The binder covered a surface made of an exposed β-strand, the loops around it and one face of a neighbouring helix. The target was the bacterial UPF0102 protein D6795_19625, possibly just one domain of it. All structures and binding effects described here came from computation, and none was measured.

Target: MQGKGQSLGRMGEERAVAYLERGGYEIVARNYRIRSGEIDIIARKGGILVFVEVKTRRSRTFGSGEESIDRAKQRQIAKTAAHYLQTLPPLERDIRFDVITVQISEGDVWISHIPDAFSTPEGTFYG

Starting binder: MTLEELKEILRRLGVFIDEDDKVFVFIEGKSFDEIPEEVRKFARENREAFIEVAREVKEERRQ

Backbone model:
Amino acid sequence: MQGKGQSLGRMGEERAVAYLERGGYEIVARNYRIRSGEIDIIARKGGILVFVEVKTRRSRTFGSGEESIDRAKQRQIAKTAAHYLQTLPPLERDIRFDVITVQISEGDVWISHIPDAFSTPEGTFYG
Amino acid sequence: MTLEELKEILRRLGVFIDEDDKVFVFIEGKSFDEIPEEVRKFARENREAFIEVAREVKEERRQ
């Protein structure tokens, strides 16, 4: 039995998955990890492969602009995404990086979904 | 706030209800700051009424 305190992040991820599936996304992978990074959800919709970072909060601590991701985290996510893409057939793909922020209440789930929350200025990855 | 005002707000947002009667309210491309605090307060203080309104909005969008 795992502790319920550790399940807050898992609860947020499950809610984000439910939201994405209802929005027509196909969930391709969850918790994809390499030694130096992790992507919470990898999804696909409309020919676009979407790498999703999930932020989960229990309270109203979200402020304006709190859905952004600092540049160090962006680089970590981009590197992890590049690694994931190397596991797929070598063809060009449209990709996108999203942020989903989940606030969990006793009976309600509140979600902010920022599509295309950042881009990789290096534009490229991996070969 | 009135139930009709709540319905109008929820129509502008996204709403669905899962198998466990958990209400999801979502907004795309914007932060939570775009959702009036009154809506969140109503949901906390009037859960059963909030669920009924959310269900009504969901039914209206079933084309």
């Amino acid at each position: 039995m795992q502790g319920k305190g550790q399940s807050l992040g898992r609860m947020g991820e499950e809610r984000a998955v439910a939201y994405l599936e209802r929005g027509g996304y196909e969930i391709v992978a969850r918790n994809y990890r390499i030694r130096s990074g992790e992507i919470d959800i990898i999804a696909r919709k409309g020919g676009i492969l979407v790498f999703v970072e999930v932020k989960t909060r229990r309270s109203r601590t979200f402020g304006s602009g709190e859905e952004s991701i600092d540049r160090a985290k962006q680089r970590q996510i981009a590197k992890t995404a590049a690694h994931y893409l190397q596991t797929l057939p070598p063809l060009e793909r449209d990709i996108r990086f999203d942020v989903i922020t989940v606030q969990i209440s006793e009976g309600d789930v509140w979600i902010s979904h920022i599509p295309d929350a950042f881009s990789t200025p290096e534009g490229t990855f991996y070969g | 706030m009135t139930l009709e005002e709540l319905k109008e707000i929820l129509r502008r947002l996204g709403v669905f209800i899962d198998e466990d009667d958990k209400v999801f309210v979502f907004i795309e491309g914007k932060s939570f700051d775009e959702i009036p605090e009154e809506v969140r307060k109503f949901a906390r203080e009037n859960r059963e009424a909030f669920i009924e309104v959310a269900r009504e909005v969901k039914e209206e969008r079933r084309q």

The binder's second strand paired with target residues Val109 to His113, with side chains reaching target Tyr19 on one face of the sheet and Trp110 on the other. Each mutant was built on and compared with the reference, the best design up to that point. Substitutions always refer to the binder.

Val23Met/Arg40Ile replaced a strand valine whose backbone hydrogen-bonded to target Gly107 and Val109, and a helix arginine with no lasting target contact. Computed binding hardly moved. Met23 lay against target Asp108 without those hydrogen bonds, and Ile40 reached target Phe62, so gains and losses may have cancelled.

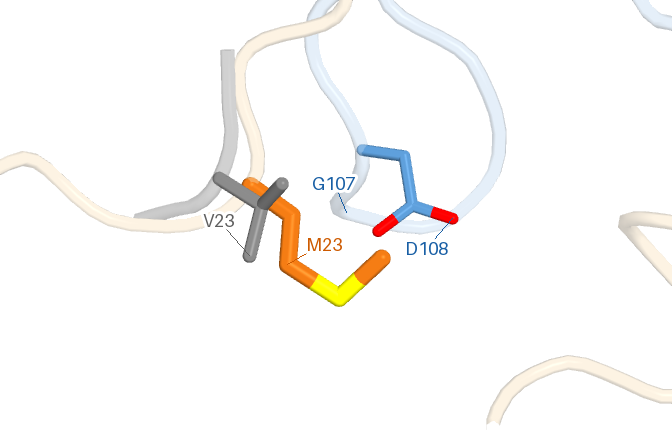
Val23Met beside target Gly107 and Asp108, with the old side chain gray, the new one orange and target residues blue. Throughout, dashed lines are the polar contacts of just the one model drawn; a bond that most other predictions lack is treated as absent in the text.

Phe26Pro replaced a strand residue resting on target Tyr19 and Ile111. Predicted affinity decreased sharply, and no reliable binding mode emerged. Proline lacks both an aromatic ring and a backbone NH, so it probably removed packing and distorted the strand.

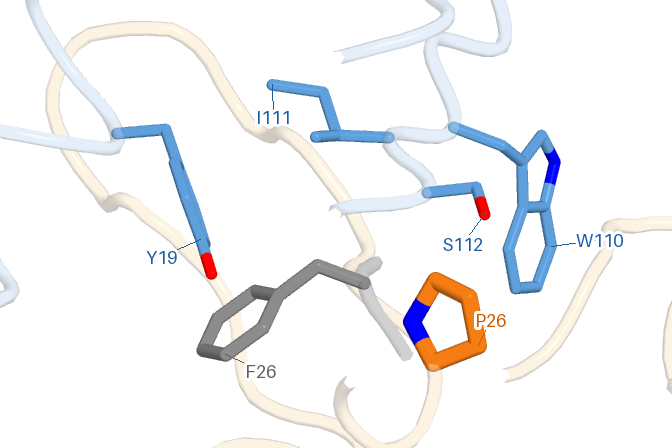
Phe26Pro with target Tyr19, Trp110, Ile111 and Ser112.

In Glu28Asp/Ser31Asp/Phe32Ala, the original glutamate had touched target Pro115, and the serine had grazed Glu67, Ser112 and Ile114. The loop phenylalanine had nestled among target Phe62, Thr101, Gln103, Trp110, Ile111 and Ser112. The mutant was predicted to destabilize the complex severely, leaving its position uncertain. Loss of the ring was the likeliest cause, although none of the three substitutions was tested alone.

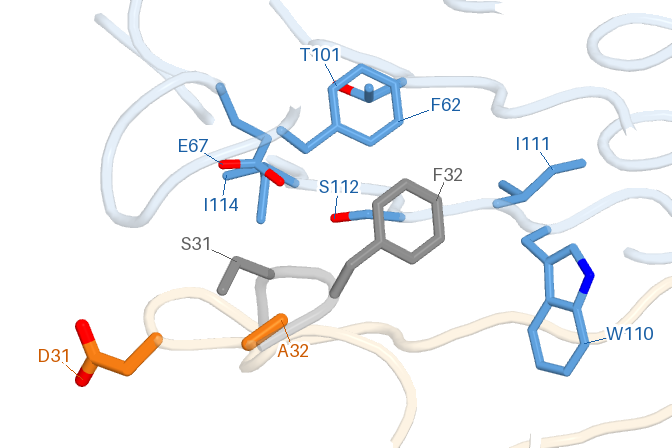
Phe32Ala and Ser31Asp, laid onto the earlier design's pose, near target Phe62, Glu67, Trp110 and Ser112.

Val25Lys changed the middle of the paired strand, where valine made backbone hydrogen bonds to target Val109 and Ile111 and leaned on Trp110. Computed binding fell steeply, and the binder could not be placed with confidence. A small, strand-favoring hydrophobic residue presumably suited this enclosed spot better than a long, charged one.

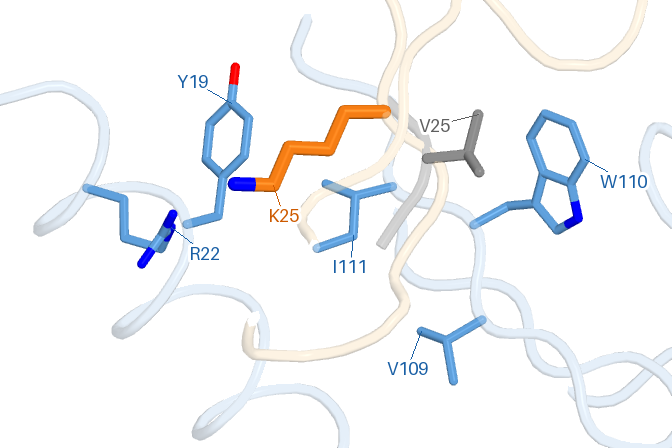
Val25Lys with target Val109, Trp110 and Ile111.

Ile27Glu altered a residue that paired with the backbone of target Ile111 and His113 and touched Ser112. It was predicted to be tolerated, with no clear gain. Glu27 held no persistent target contact, while binder Glu19 met target Arg22 and other packing shifted. These rearrangements may have compensated, but they did not clearly explain the tolerance.

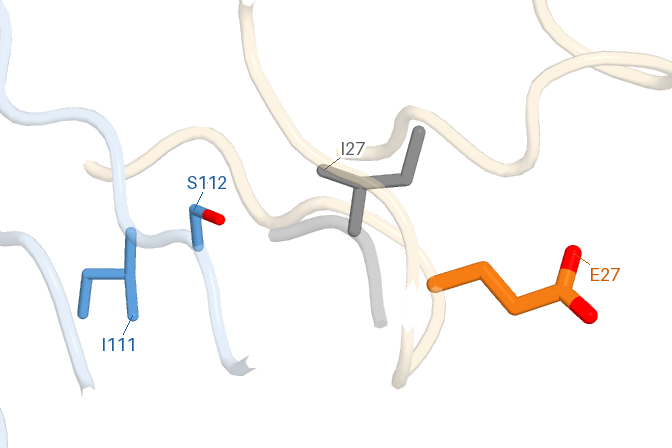
Ile27Glu next to target Ile111 and Ser112.

Asp33Glu lengthened a loop residue that only brushed target Phe62 and Gly63. Predicted affinity stayed about the same. Glu33 reached target Ser64 and hydrogen-bonded to its backbone, a peripheral bond that probably offered little over bonding to water. The starting design remained the reference.

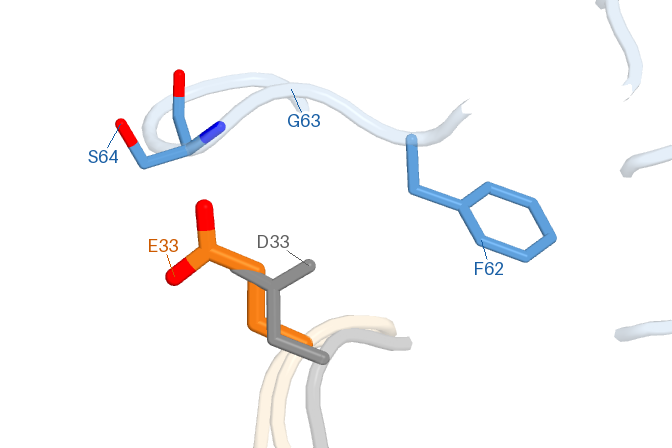
Asp33Glu with target Phe62, Gly63 and Ser64.

Gly14Asp/Phe26Tyr/Arg40Phe changed two residues without regular target contacts, plus the ring lying on target Tyr19 and Ile111. This mutant was predicted to bind much more tightly and became the reference. Tyr26 kept both contacts and added target Arg22, Phe40 settled against target Phe62 and Trp110, and Asp14 found no steady partner. Better aromatic packing on both faces of the sheet was a plausible reason, though this comparison could not divide the credit.

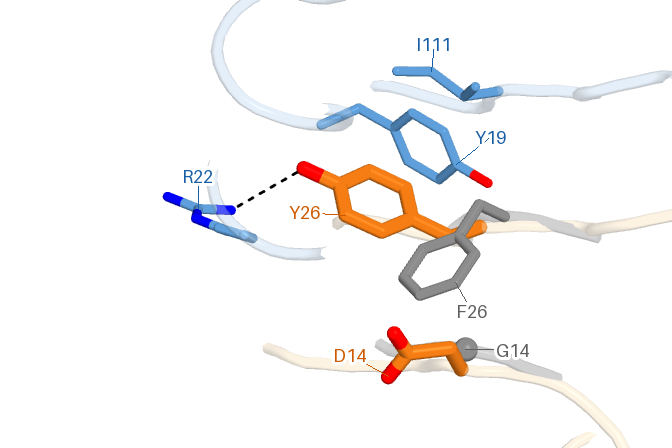
Phe26Tyr and Gly14Asp, with target Tyr19, Arg22 and Ile111.

Tyr26Arg/Arg47Tyr replaced the tyrosine on target Tyr19, Arg22 and Ile111, and a helix arginine that formed a salt bridge with target Asp108. The pair was predicted to be highly damaging, and no dependable complex was obtained. Arg26 would have brought positive charge beside target Arg22, and Tyr47 could not keep the salt bridge; either might have contributed.

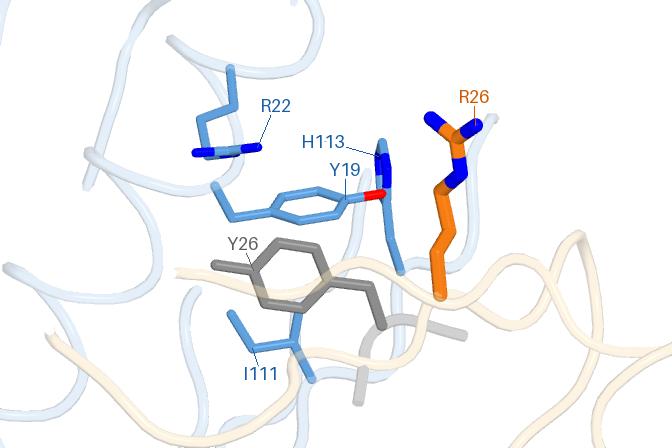
Tyr26Arg with target Tyr19, Arg22, Ile111 and His113.

Tyr26Phe removed only the hydroxyl from the ring touching target Tyr19, Arg22 and Ile111. Computed binding went down. Phe26 kept all three neighbours, so its contacts did not explain the drop, although binder Asp33 now sat near the like-charged target Glu67. The hydroxyl seemed to matter, perhaps because a polar tip suited the region near target Arg22.

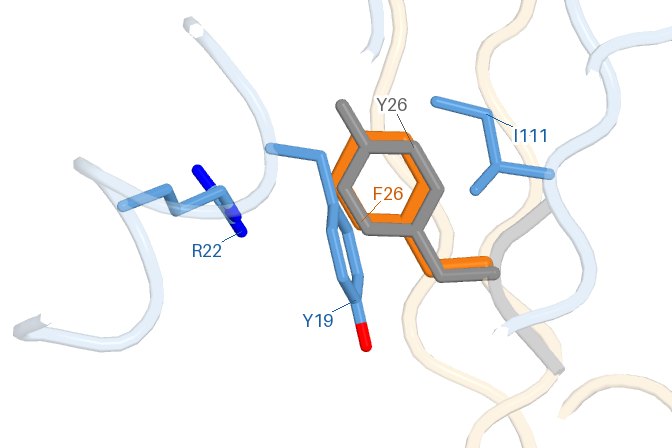
Tyr26Phe among target Tyr19, Arg22 and Ile111.

Phe40Ile exchanged the helix residue bridging target Phe62 and Trp110. The mutant was predicted to bind more weakly. Ile40 touched Trp110 alone, and binder Val39 lost its own contact with that ring. A side chain that branches close to the backbone may have spanned this patch poorly.

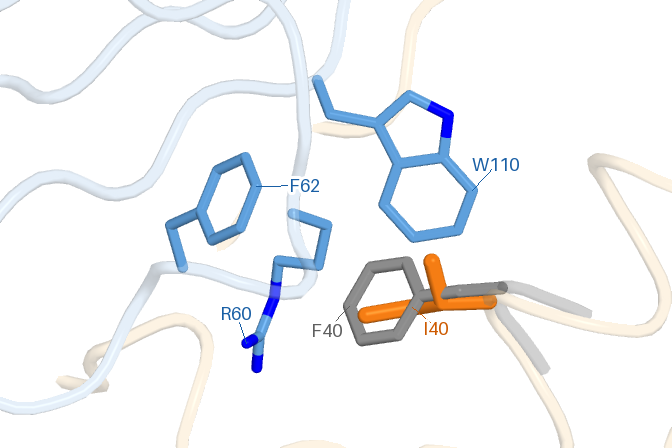
Phe40Ile with target Arg60, Phe62 and Trp110.

Ile27Leu moved the branch point of a residue that now engaged the target only through backbone bonds to Ile111 and His113. Predicted affinity increased, and leucine was carried into the reference. Leu27 kept those bonds and reached target Trp110, while binder Val23 gained a backbone bond to target Gly107. These gains apparently outweighed the contacts that binder Val23 and Arg47 lost with target Asp108.

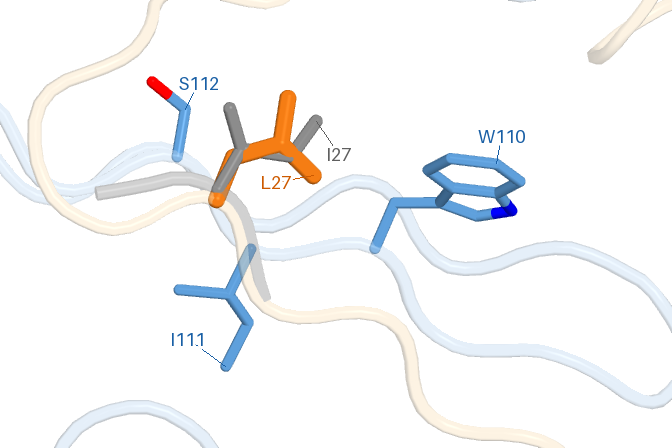
Ile27Leu with target Trp110, Ile111 and Ser112.

Lys22Gly removed a strand side chain that lay against target Gly107 and Val109, close to the like-charged Arg15. It was predicted to destabilize the complex strongly. Gly22 made no lasting target contact, and a restored salt bridge from binder Arg47 to target Asp108 did not make up for it. Lost packing and a floppier strand probably cost more than any relief from repulsion.

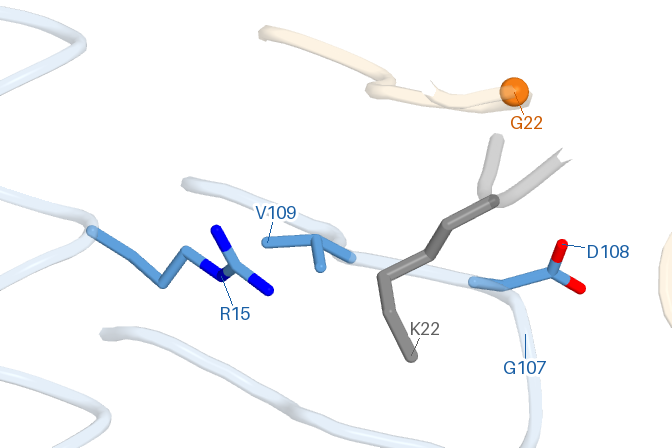
Lys22Gly with target Arg15, Gly107, Asp108 and Val109.

Val25Phe/Tyr26Leu/Phe32Ser changed the valine on target Trp110, the tyrosine on the target helix and the phenylalanine lodged among target Thr101, Gln103 and Trp110 to Ser112. Computed binding dropped heavily, with no trustworthy arrangement of the two chains. Crowding at position 25 and the loss of two rings were all possible causes and could not be separated.

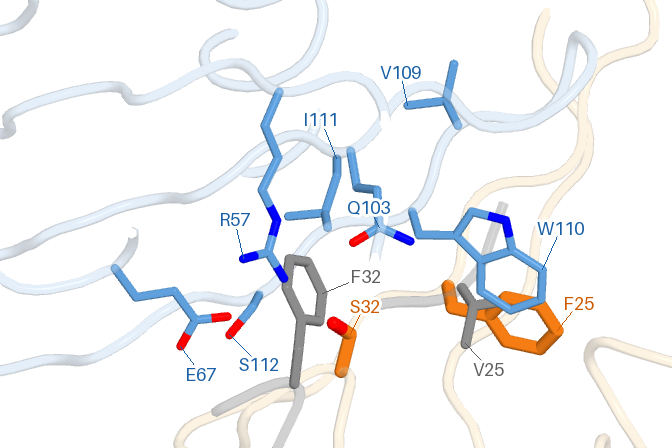
Phe32Ser and Val25Phe near target Gln103, Val109, Trp110 and Ser112.

Phe40Leu replaced a ring that, in this reference, rested on target Trp110. The mutant was predicted to bind about as tightly, so phenylalanine stayed. Leu40 touched target Thr61, Phe62 and Trp110, which suggested that hydrophobic reach mattered more here than aromaticity.

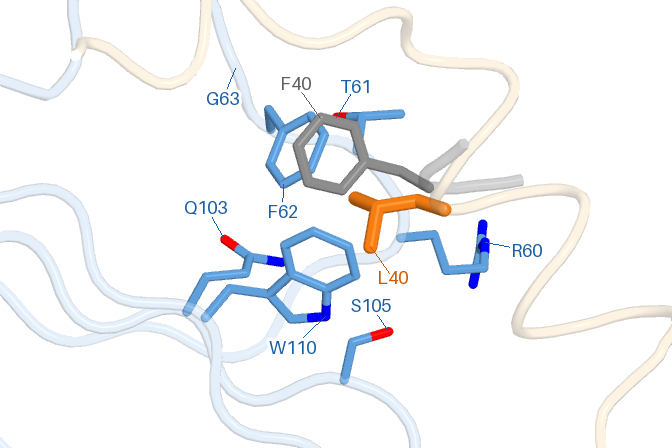
Phe40Leu with target Thr61, Phe62 and Trp110.

Tyr26Val/Gly29Trp altered the tyrosine on target Tyr19, Arg22 and Ile111, and a loop glycine backbone-bonded to target His113. A large decrease in affinity was predicted. Val26 retained only Tyr19, and binder Leu27 lost target Trp110, whereas Trp29 kept its backbone bond and added target Pro115. The smaller residue at position 26 was the natural suspect, but replacing glycine may also have strained the loop.

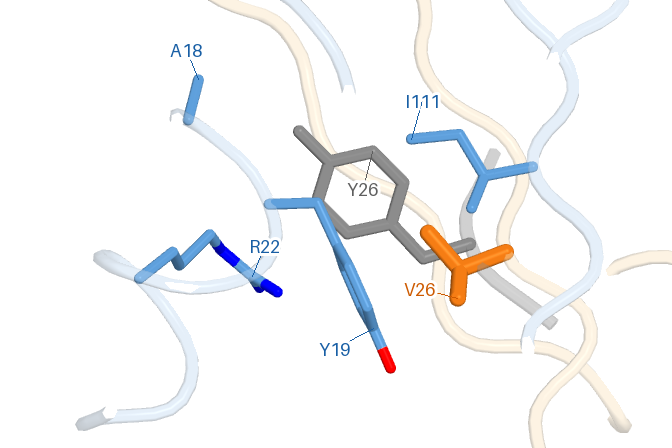
Tyr26Val with target Ala18, Tyr19, Arg22 and Ile111.

Phe24Asn/Ala43Leu replaced a strand ring lying on target Arg15 and Val109, and a helix alanine that scarcely reached target Asp108. The combination was predicted to be advantageous and became the reference. Asn24 only skimmed the old partners, but Leu43 pressed against target Asp108 and Trp110. Binder Asp18 gained a salt bridge to target Arg15, and binder Lys22 no longer sat near that arginine. Fuller packing and better charge pairing could both have helped, though neither substitution was isolated.

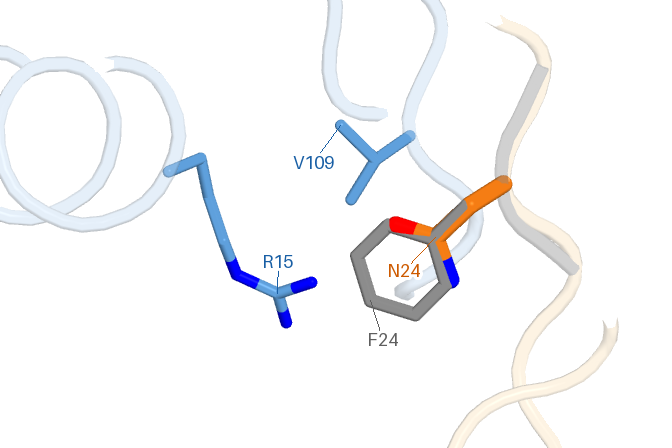
Phe24Asn beside target Arg15 and Val109.

This mutant was the best overall, with a confidently modelled interface and computed binding far above that of the start. It carried Gly14Asp/Phe24Asn/Phe26Tyr/Ile27Leu/Arg40Phe/Ala43Leu.

Final binder: MTLEELKEILRRLDVFIDEDDKVNVYLEGKSFDEIPEEVFKFLRENREAFIEVAREVKEERRQ

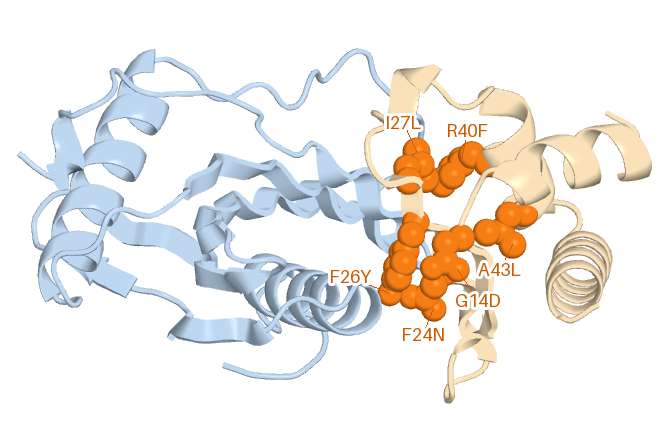
The whole final complex, with the target pale blue, the binder pale orange and side chains that differ from the start as orange spheres.

The predictions favored a binder that extended the target's sheet, with backbone bonds from binder positions 23, 25, 27 and 29 to target Val109, Ile111 and His113. Around target Trp110, they favored hydrophobic side chains: valine at 25, phenylalanine or leucine at 40 and, less certainly, leucine at 43 and phenylalanine at 32. Leucine did better than isoleucine at 27. Against target Tyr19, Arg22 and Ile111, tyrosine at 26 was preferred even to phenylalanine.

At the rim, binder Lys22 was worth keeping, while the ring at 24 appeared dispensable. The final model also paired binder Asp14, Asp18 and Arg47 with target Arg22, Arg15 and Asp108, respectively, although the individual value of these salt bridges was not established. The predictions argued against proline at 26, glycine at 22, lysine at 25 and isoleucine in place of Phe40. Every mutant that put a non-aromatic residue at 26 or 32 was also predicted to bind far more weakly, though most carried other substitutions too.